User: A tryptophan sits in a loop of the bacterial protein MmcQ, at a site lined with other aromatic side chains and several lysines. How does this 94-residue minibinder meet it?

The target sequence is: MNQREMLLTYAAGQYGTSPEYLWKNFPSYAVLRHNNMRAKWYALIANVPKMKLGLKEAGNVEIANFKCIPELIGALRQDKNILPAYHMNKEHWITVVLDNNFPDDELCRLMEESYRLTE

The starting binder is: SEKEKEGEEDIDQAFIAFGLYVLLALEKSKNLSEEDKEIEAEFEELLSNPDKEKLKEYMEKFDIEKVAAYFEEVPEFFERAKKDKEKLMELLAQ

Co-folded model of the target and the binder:
Amino acid sequence: MNQREMLLTYAAGQYGTSPEYLWKNFPSYAVLRHNNMRAKWYALIANVPKMKLGLKEAGNVEIANFKCIPELIGALRQDKNILPAYHMNKEHWITVVLDNNFPDDELCRLMEESYRLTE
Amino acid sequence: SEKEKEGEEDIDQAFIAFGLYVLLALEKSKNLSEEDKEIEAEFEELLSNPDKEKLKEYMEKFDIEKVAAYFEEVPEFFERAKKDKEKLMELLAQ
Repeated sequence: MNQREMLLTYAAGQYGTSPEYLWKNFPSYAVLRHNNMRAKWYALIANVPKMKLGLKEAGNVEIANFKCIPELIGALRQDKNILPAYHMNKEHWITVVLDNNFPDDELCRLMEESYRLTE
Repeated sequence: SEKEKEGEEDIDQAFIAFGLYVLLALEKSKNLSEEDKEIEAEFEELLSNPDKEKLKEYMEKFDIEKVAAYFEEVPEFFERAKKDKEKLMELLAQ
């Protein structure tokens, strides 16, 4: 099971939420949002060109965006798999590369924190 | 305040939804004009470093018809983008 599928399965089991695909021509862009009245986004999962992330390699990579406590972002960014947020406010979000190098349980912890912060 | 924080988060979320329609439509194009490359860069900057006053000023001047050609294959997306722009402008006016 790839890390995208793991995160989607975790979200379905823990939060009862399913991904939304708002951009039909970009089917890899999956939005996870709350089932409450505010319906805030707590994660974005996408397949994006590596060059758009500031990586010099050709090709695409899977990413997940999570909201974080701003004070923790500097420390989180010490991990090579954690990048400045793509498509989102880098003062409040991070991007994690989903290439099986970052541990699955840490991904779930980051998503859980994002879920709490957006509730 | 909590209400100001909630308002800013609503604006951020609305702009992410609207901005990605524009950016993803431009990314699909093989031939971007210099003006379109400037639009792409401005949306990327605003998404990465949102500022309510800068966003309001930009959106008041932004003419979505300038990018209409990039939605030619997906006209339903253009109509949704226009609705999302209207919602964003309502939030920015508060």

Model: That tryptophan is the target's Trp23, and the binder's Leu20, Tyr21, Leu24 and Phe77 gather around it. The binder's first helix also crosses target Trp41, while its second follows the target loop from His87 to Lys90. All structures and binding outcomes here are computational estimates, and none has been measured.

User: What happens in the first trial, changing binder Leu20 to Asn?

Model: Predicted binding is much weaker. Leu20, in the first helix, rests against the target's Trp23 and His87, and with Asn there is no reliable model of the complex. A polar amide is probably a poor substitute for hydrocarbon between those rings. The start remains the working design, against which the next change is judged.

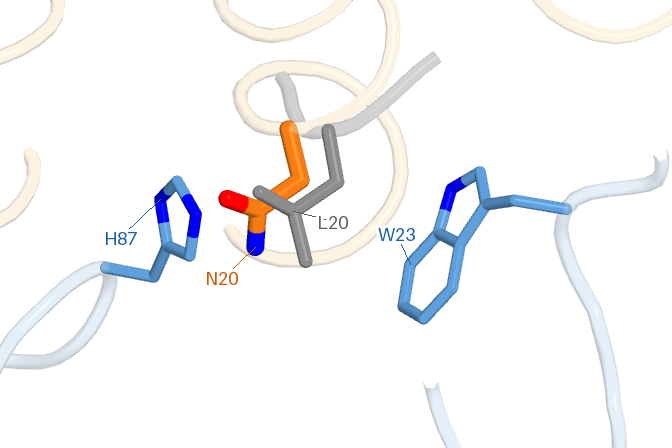
Binder Leu20 to Asn is shown with the old side chain gray, the new one orange, and target Trp23 and His87 blue. Here and below, any dashes link polar atoms that lie close in one sampled model; the description keeps to bonds found in a majority of the models.

User: And Ser48 to Asn, in the second helix?

Model: That gives a predicted loss. Ser48 makes a backbone-to-backbone hydrogen bond with target Lys90, and the variant cannot be placed with confidence. Asn has the same backbone groups, so the contact alone does not explain the result.

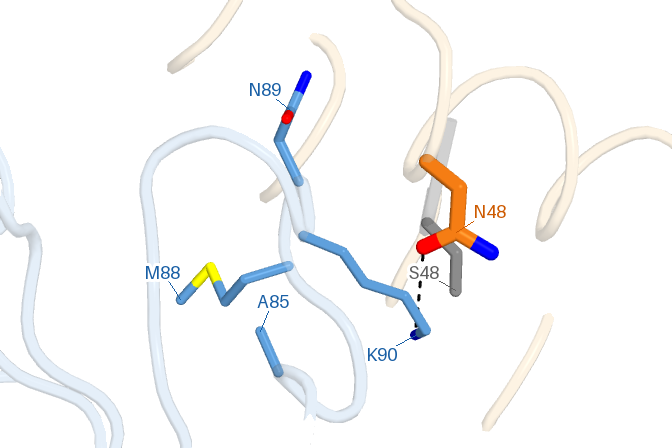
Binder Ser48 to Asn appears beside target Met88, Asn89 and Lys90.

User: What about Leu23 to Asp together with Leu24 to Val?

Model: The pair underperforms badly in silico, leaving the binding arrangement uncertain. Binder Leu24 lies against target Trp23, Phe26 and Tyr29, whereas its neighbor Leu23 has no steady target contact. Val may be too short for that aromatic patch, or Asp may unsettle the first helix.

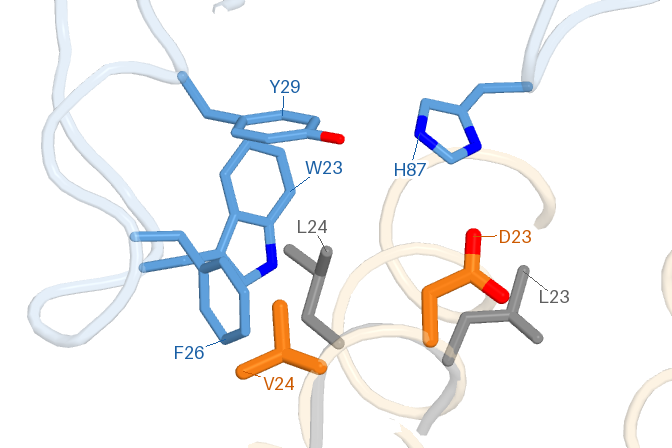
Binder Leu23 to Asp and Leu24 to Val are laid onto the earlier pose, near target Trp23, Phe26 and Tyr29.

User: Suppose Gln13 goes to Asn and Glu40 to Asp?

Model: The predicted loss is large. Binder Gln13 hydrogen-bonds to the backbone of target Ala39 and Trp41, and binder Glu40 forms a salt bridge with target Lys52. The variant has no dependable pose. Each change keeps the functional group but shortens the side chain, so lost reach is a plausible cause at either position.

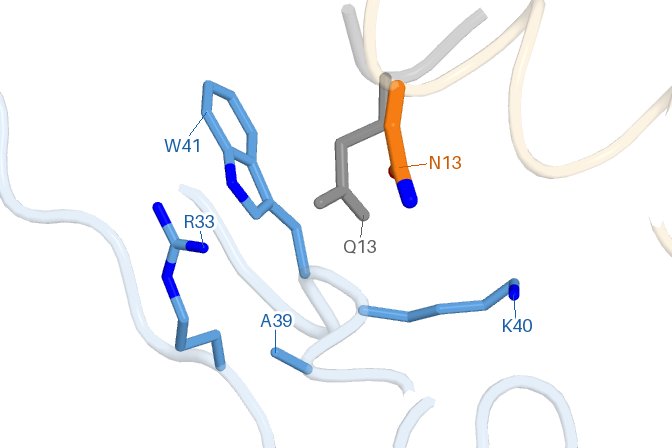
Binder Gln13 to Asn is drawn with target Ala39, Lys40 and Trp41.

User: How do Leu24 to Lys and Pro50 to Phe fare?

Model: Predicted binding is far weaker, and no convincing complex emerges. Lys brings a charge to the aromatic patch that Leu24 covers, while Phe replaces a rigid loop proline touching target Asn89. Either could be responsible.

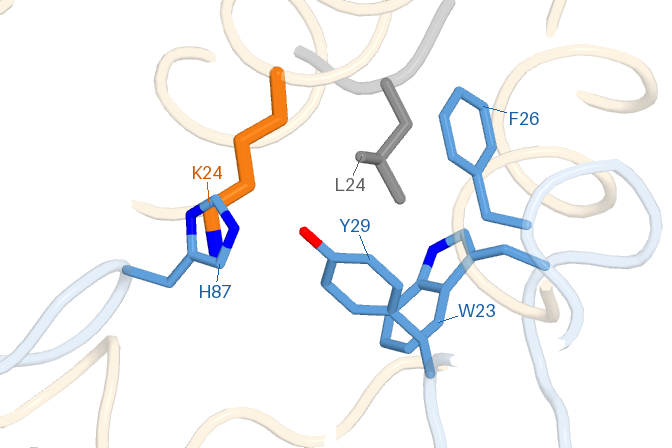
Binder Leu24 to Lys is overlaid on the earlier pose, by target Trp23, Phe26 and Tyr29.

User: What comes of Glu9 to Lys with Glu44 to Gln?

Model: A large predicted loss follows. Binder Glu9 forms salt bridges with target Lys40 and Lys67, while Glu44 has no lasting target partner. A lysine facing those lysines would probably be repelled, though the variant's placement is unreliable and the changes are not separated.

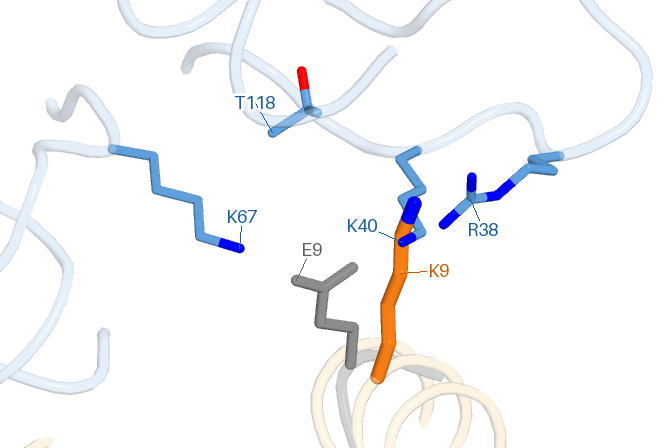
Binder Glu9 to Lys is shown among target Arg38, Lys40 and Lys67.

User: What about Asp12 to Glu with Glu40 to Lys?

Model: Predicted binding is much stronger, and this becomes the working design. Binder Asp12 only grazes target Asn89, but the longer Glu hydrogen-bonds to target Asn89, His92 and Trp93. The binder's new Lys40 gives up the salt bridge to target Lys52 and sits near it as a like charge, while binder Glu27 now pairs with Lys52. The reach of Glu12 looks the likelier source of the gain, but neither change is tried alone.

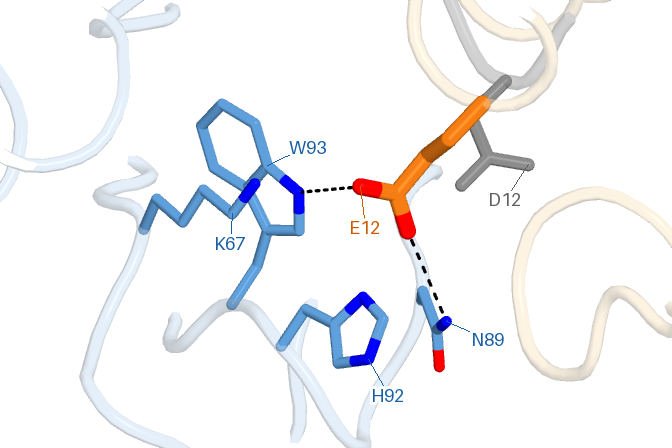
Binder Asp12 to Glu appears with target Asn89, His92 and Trp93.

User: And Gly7 to Leu?

Model: Predicted binding is essentially unchanged. Neither residue makes steady contact with the target from this early part of the first helix, and the working design keeps Gly7.

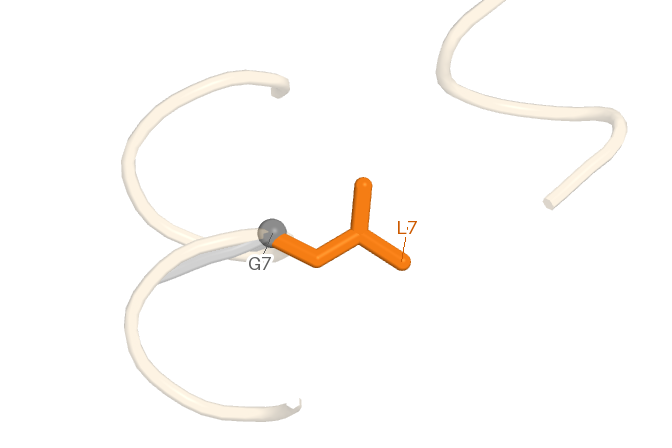
Binder Gly7 to Leu is shown with no target residue near enough to draw.

User: How does Ile16 to Phe do alongside Ser48 to Ala?

Model: It underperforms by a wide margin in silico. Like Ile, Phe16 touches target Trp41, Met88 and Trp93, but binder Glu12 loses its hydrogen bond to Trp93. Ala48 keeps the backbone bond to target Lys90 while losing Ser's packing against it. The bulkier ring may disturb the fit nearby, although Ala could contribute.

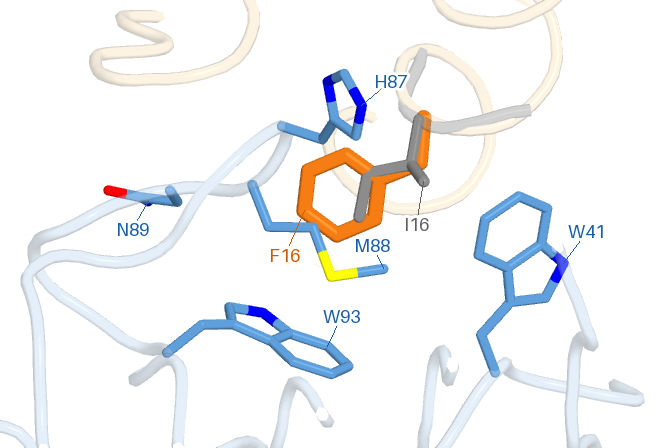
Binder Ile16 to Phe is drawn beside target Trp41, Met88 and Trp93.

User: What does Leu24 to Tyr do alone?

Model: It brings a large predicted loss. Tyr keeps contact with target Phe26 but leaves Trp23 and Tyr29 for Asn25, and the binder shifts. Despite new contacts elsewhere, binder Glu9 loses its salt bridge to target Lys40, and Glu12 its bonds to target Asn89 and His92. The ring apparently cannot fit where leucine does.

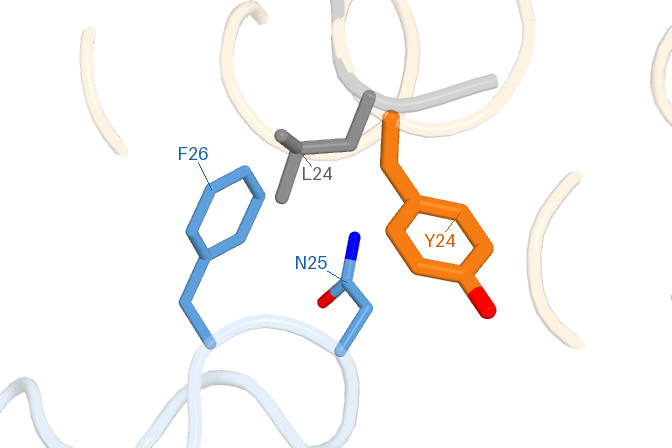
Binder Leu24 to Tyr is shown by target Asn25 and Phe26, with the old binder laid onto the new pose.

User: And Ala69 to Lys with Phe77 to Leu?

Model: This pair outperforms the working design in silico, so both changes carry forward. Position 69, in the fourth helix, has no steady target contact either way. In the fifth helix, Phe77 touches target Leu22, Trp23 and Lys24, whereas Leu touches only Trp23, and binder Val74 also loses contact with Lys24. These contacts do not explain the gain.

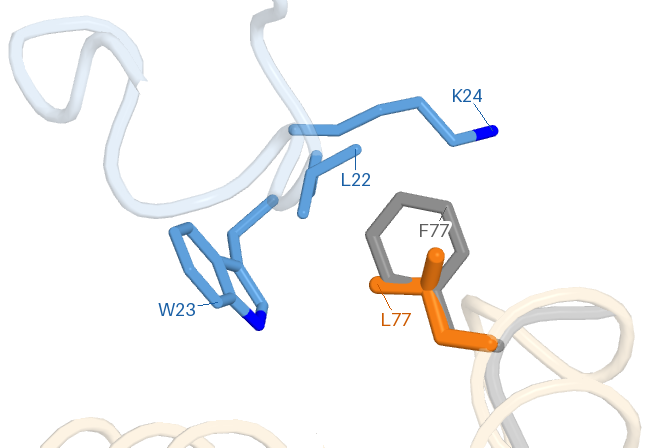
Binder Phe77 to Leu appears with target Leu22, Trp23 and Lys24.

User: What happens with Lys28 to Asn?

Model: The prediction stays about level, and Lys28 is retained. Either side chain lies against target Asn25 and Phe26. Elsewhere, a salt bridge forms between binder Asp10 and target Arg38 as another disappears between binder Glu76 and target Lys24, perhaps an even trade.

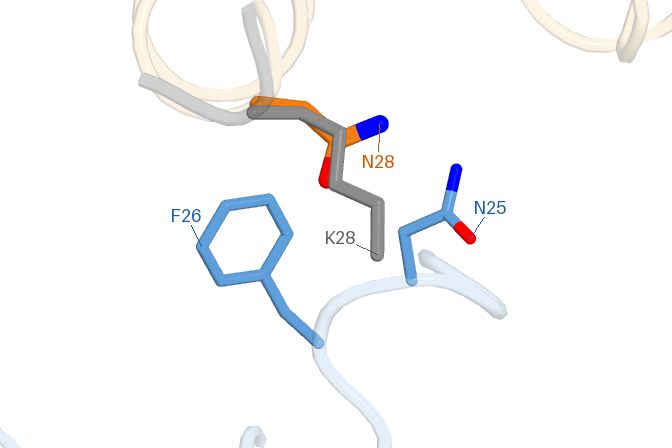
Binder Lys28 to Asn is drawn next to target Asn25 and Phe26.

User: How about Leu77 to Met?

Model: There is no clear predicted gain or loss. Met reaches beyond target Trp23 to Lys24 and Asn25, and binder Glu6 pairs with target Arg38, while binder Asn49 loses a hydrogen bond to target Lys90. Broader contact brings no evident advantage, so Leu stays in the working design.

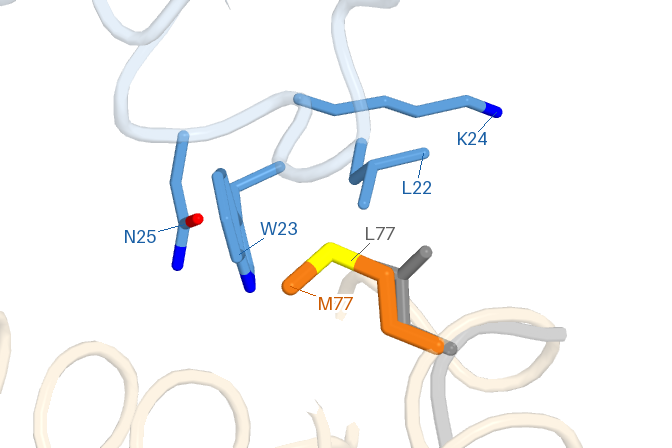
Binder Leu77 to Met is shown along target Trp23, Lys24 and Asn25.

User: What if Leu20 goes to Val and Leu47 to Tyr?

Model: Predicted binding is far weaker, with no trustworthy pose. Both binder leucines touch target His87. Leu20 also meets target Trp23 and Trp41, and Leu47 makes a backbone hydrogen bond with target Asn89. Val may leave a gap, or Tyr may crowd the target loop.

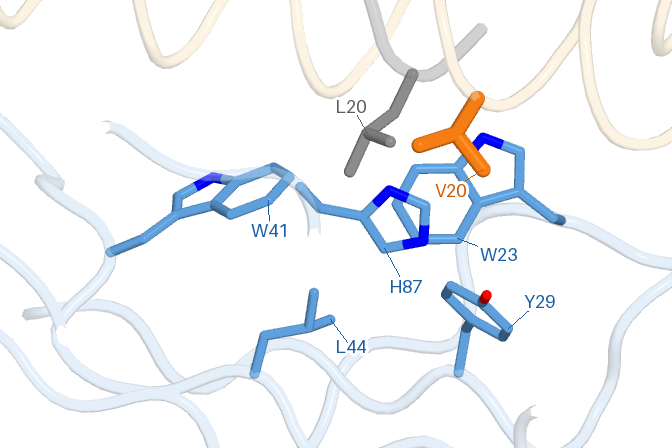
Binder Leu20 to Val appears among target Trp23, Trp41 and His87.

User: And Ile16 to Arg with Ser48 to Tyr?

Model: The result is a large predicted loss. Arg16 still lies against target Trp41, Met88 and Trp93, and Tyr48 adds packing to its backbone bond with target Lys90. Salt bridges to target Arg38 appear, but binder Glu12 loses its bond to target His92, and binder Ala17 leaves Trp41. As with Phe, a larger residue at 16 may disturb its neighbors, though both trials also alter position 48.

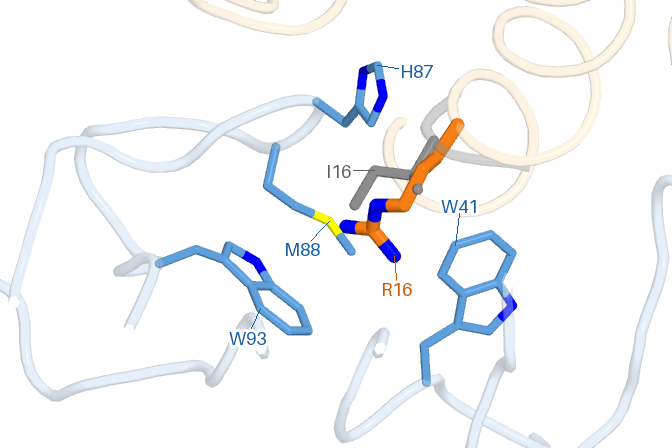
Binder Ile16 to Arg is drawn with target Trp41, Met88 and Trp93.

User: What does Leu77 to Glu do?

Model: It yields a predicted gain and enters the working design. Glu still rests on target Trp23 and adds a hydrogen bond to the backbone of target Lys24. Binder Val74 regains contact with Lys24, although binder Glu76 loses its salt bridge there and Asn49 its bond to target Lys90. Glu probably suits this spot because its carbon stem can meet the ring while its tip accepts a hydrogen bond.

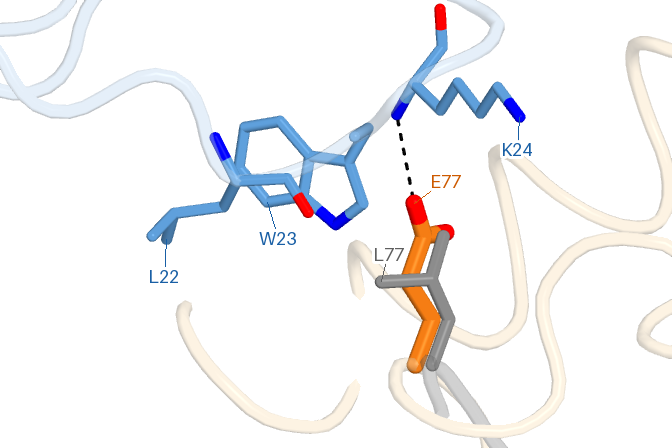
Binder Leu77 to Glu is shown beside target Leu22, Trp23 and Lys24.

User: How do Lys28 to Glu and Glu73 to Leu compare?

Model: They roughly tie with the working design in silico and are not kept. Glu28 touches target Asn25 and Phe26 just as Lys does, while Leu73, in a binder loop, gives up a hydrogen bond to Asn25. Neither that bond nor the charge at 28 seems decisive, unless their effects cancel.

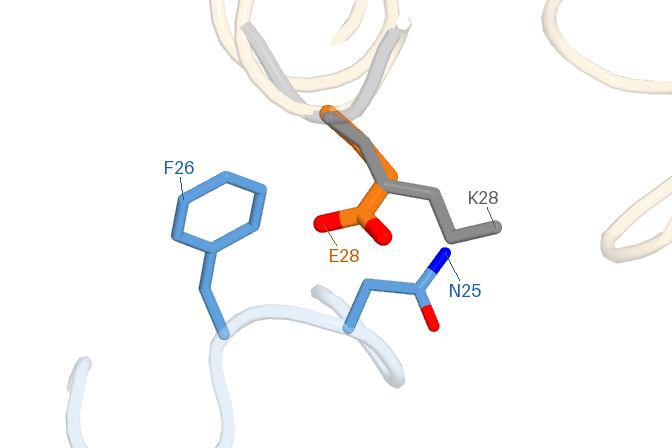
Binder Lys28 to Glu appears by target Asn25 and Phe26.

User: What about Leu24 to Ala with Glu77 to Arg?

Model: Predicted binding is much weaker. The binder shifts, with Ala24 meeting target Asn25 and Phe26 but no longer Trp23 or Tyr29. Arg77 loses the backbone bond and puts positive charge near target Lys24, and binder Glu12 parts from target His92. Lost packing and charge repulsion are both plausible causes.

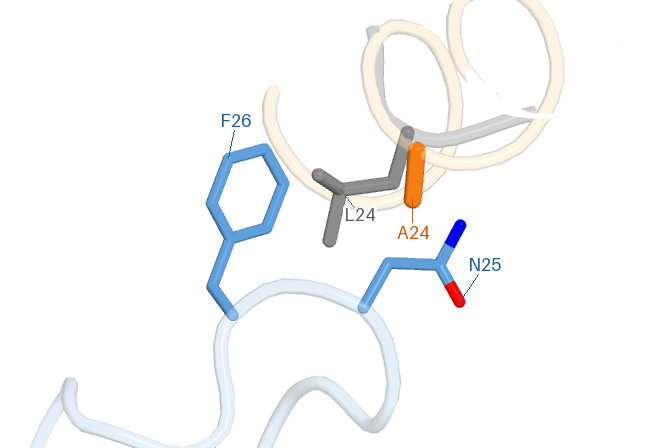
Binder Leu24 to Ala is drawn near target Asn25 and Phe26, with the old binder overlaid on the new pose.

User: And Leu20 to Gly?

Model: It underperforms heavily in silico. Leu spans target Trp23, Trp41 and His87, whereas Gly scarcely reaches Trp23. Some polar contacts form elsewhere, but binder Glu12 loses target His92 and Ile16 loses target Trp93. Removing the side chain probably hollows out the interface, and glycine may also loosen the helix.

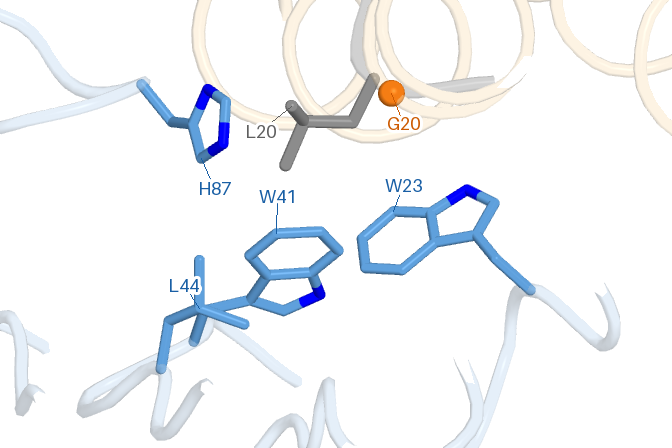
Binder Leu20 to Gly is shown with target Trp23, Trp41 and His87.

User: Which design comes out best overall?

Model: The one carrying Asp12 to Glu, Glu40 to Lys, Ala69 to Lys and Phe77 to Glu. Its predicted binding is much stronger than the start's, and its interface is modelled with confidence.

Its sequence is: SEKEKEGEEDIEQAFIAFGLYVLLALEKSKNLSEEDKEIKAEFEELLSNPDKEKLKEYMEKFDIEKVAKYFEEVPEEFERAKKDKEKLMELLAQ

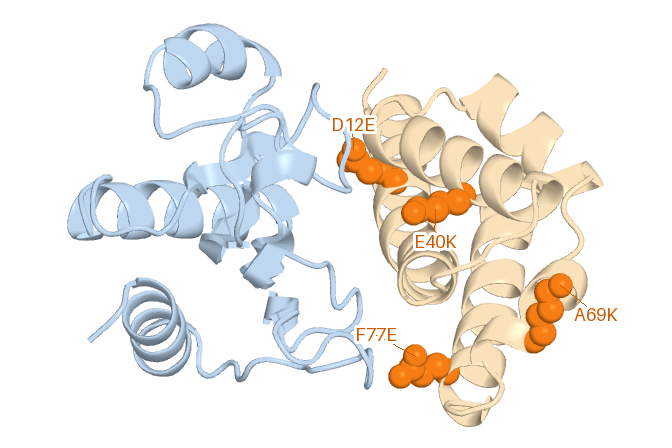
The whole final complex shows the target in pale blue and the binder in pale orange, with side chains that differ from the start as orange spheres.

User: So what does this target want from a binder?

Model: The predictions favor a row of medium-sized aliphatic side chains along the binder's first helix: Ile16 against target Trp41, Met88 and Trp93, Leu20 against Trp23, Trp41 and His87, and Leu24 against Trp23, Phe26 and Tyr29.

Around that row, they favor polar side chains with enough reach. Binder Glu9 pairs with target Lys40, Glu12 bonds to target Asn89 and His92, and Gln13 to the backbone of target Trp41, though the evidence for these and Ile16 comes from paired changes. Binder Glu77 is favored over Leu in its own right, combining contact with target Trp23 and a bond to the target backbone. Binder Leu47 and Ser48 hold the backbone of target Asn89 and Lys90, while binder positions 7 and 28 look tolerant.

The predictions argue against Asn or Gly at binder position 20, Tyr at 24 and Asn at 48. Less directly, they disfavor shrinking either of the leucines at 20 and 24, enlarging 16 or 47, shortening 13, and placing positive charge at 9, 24 or 77.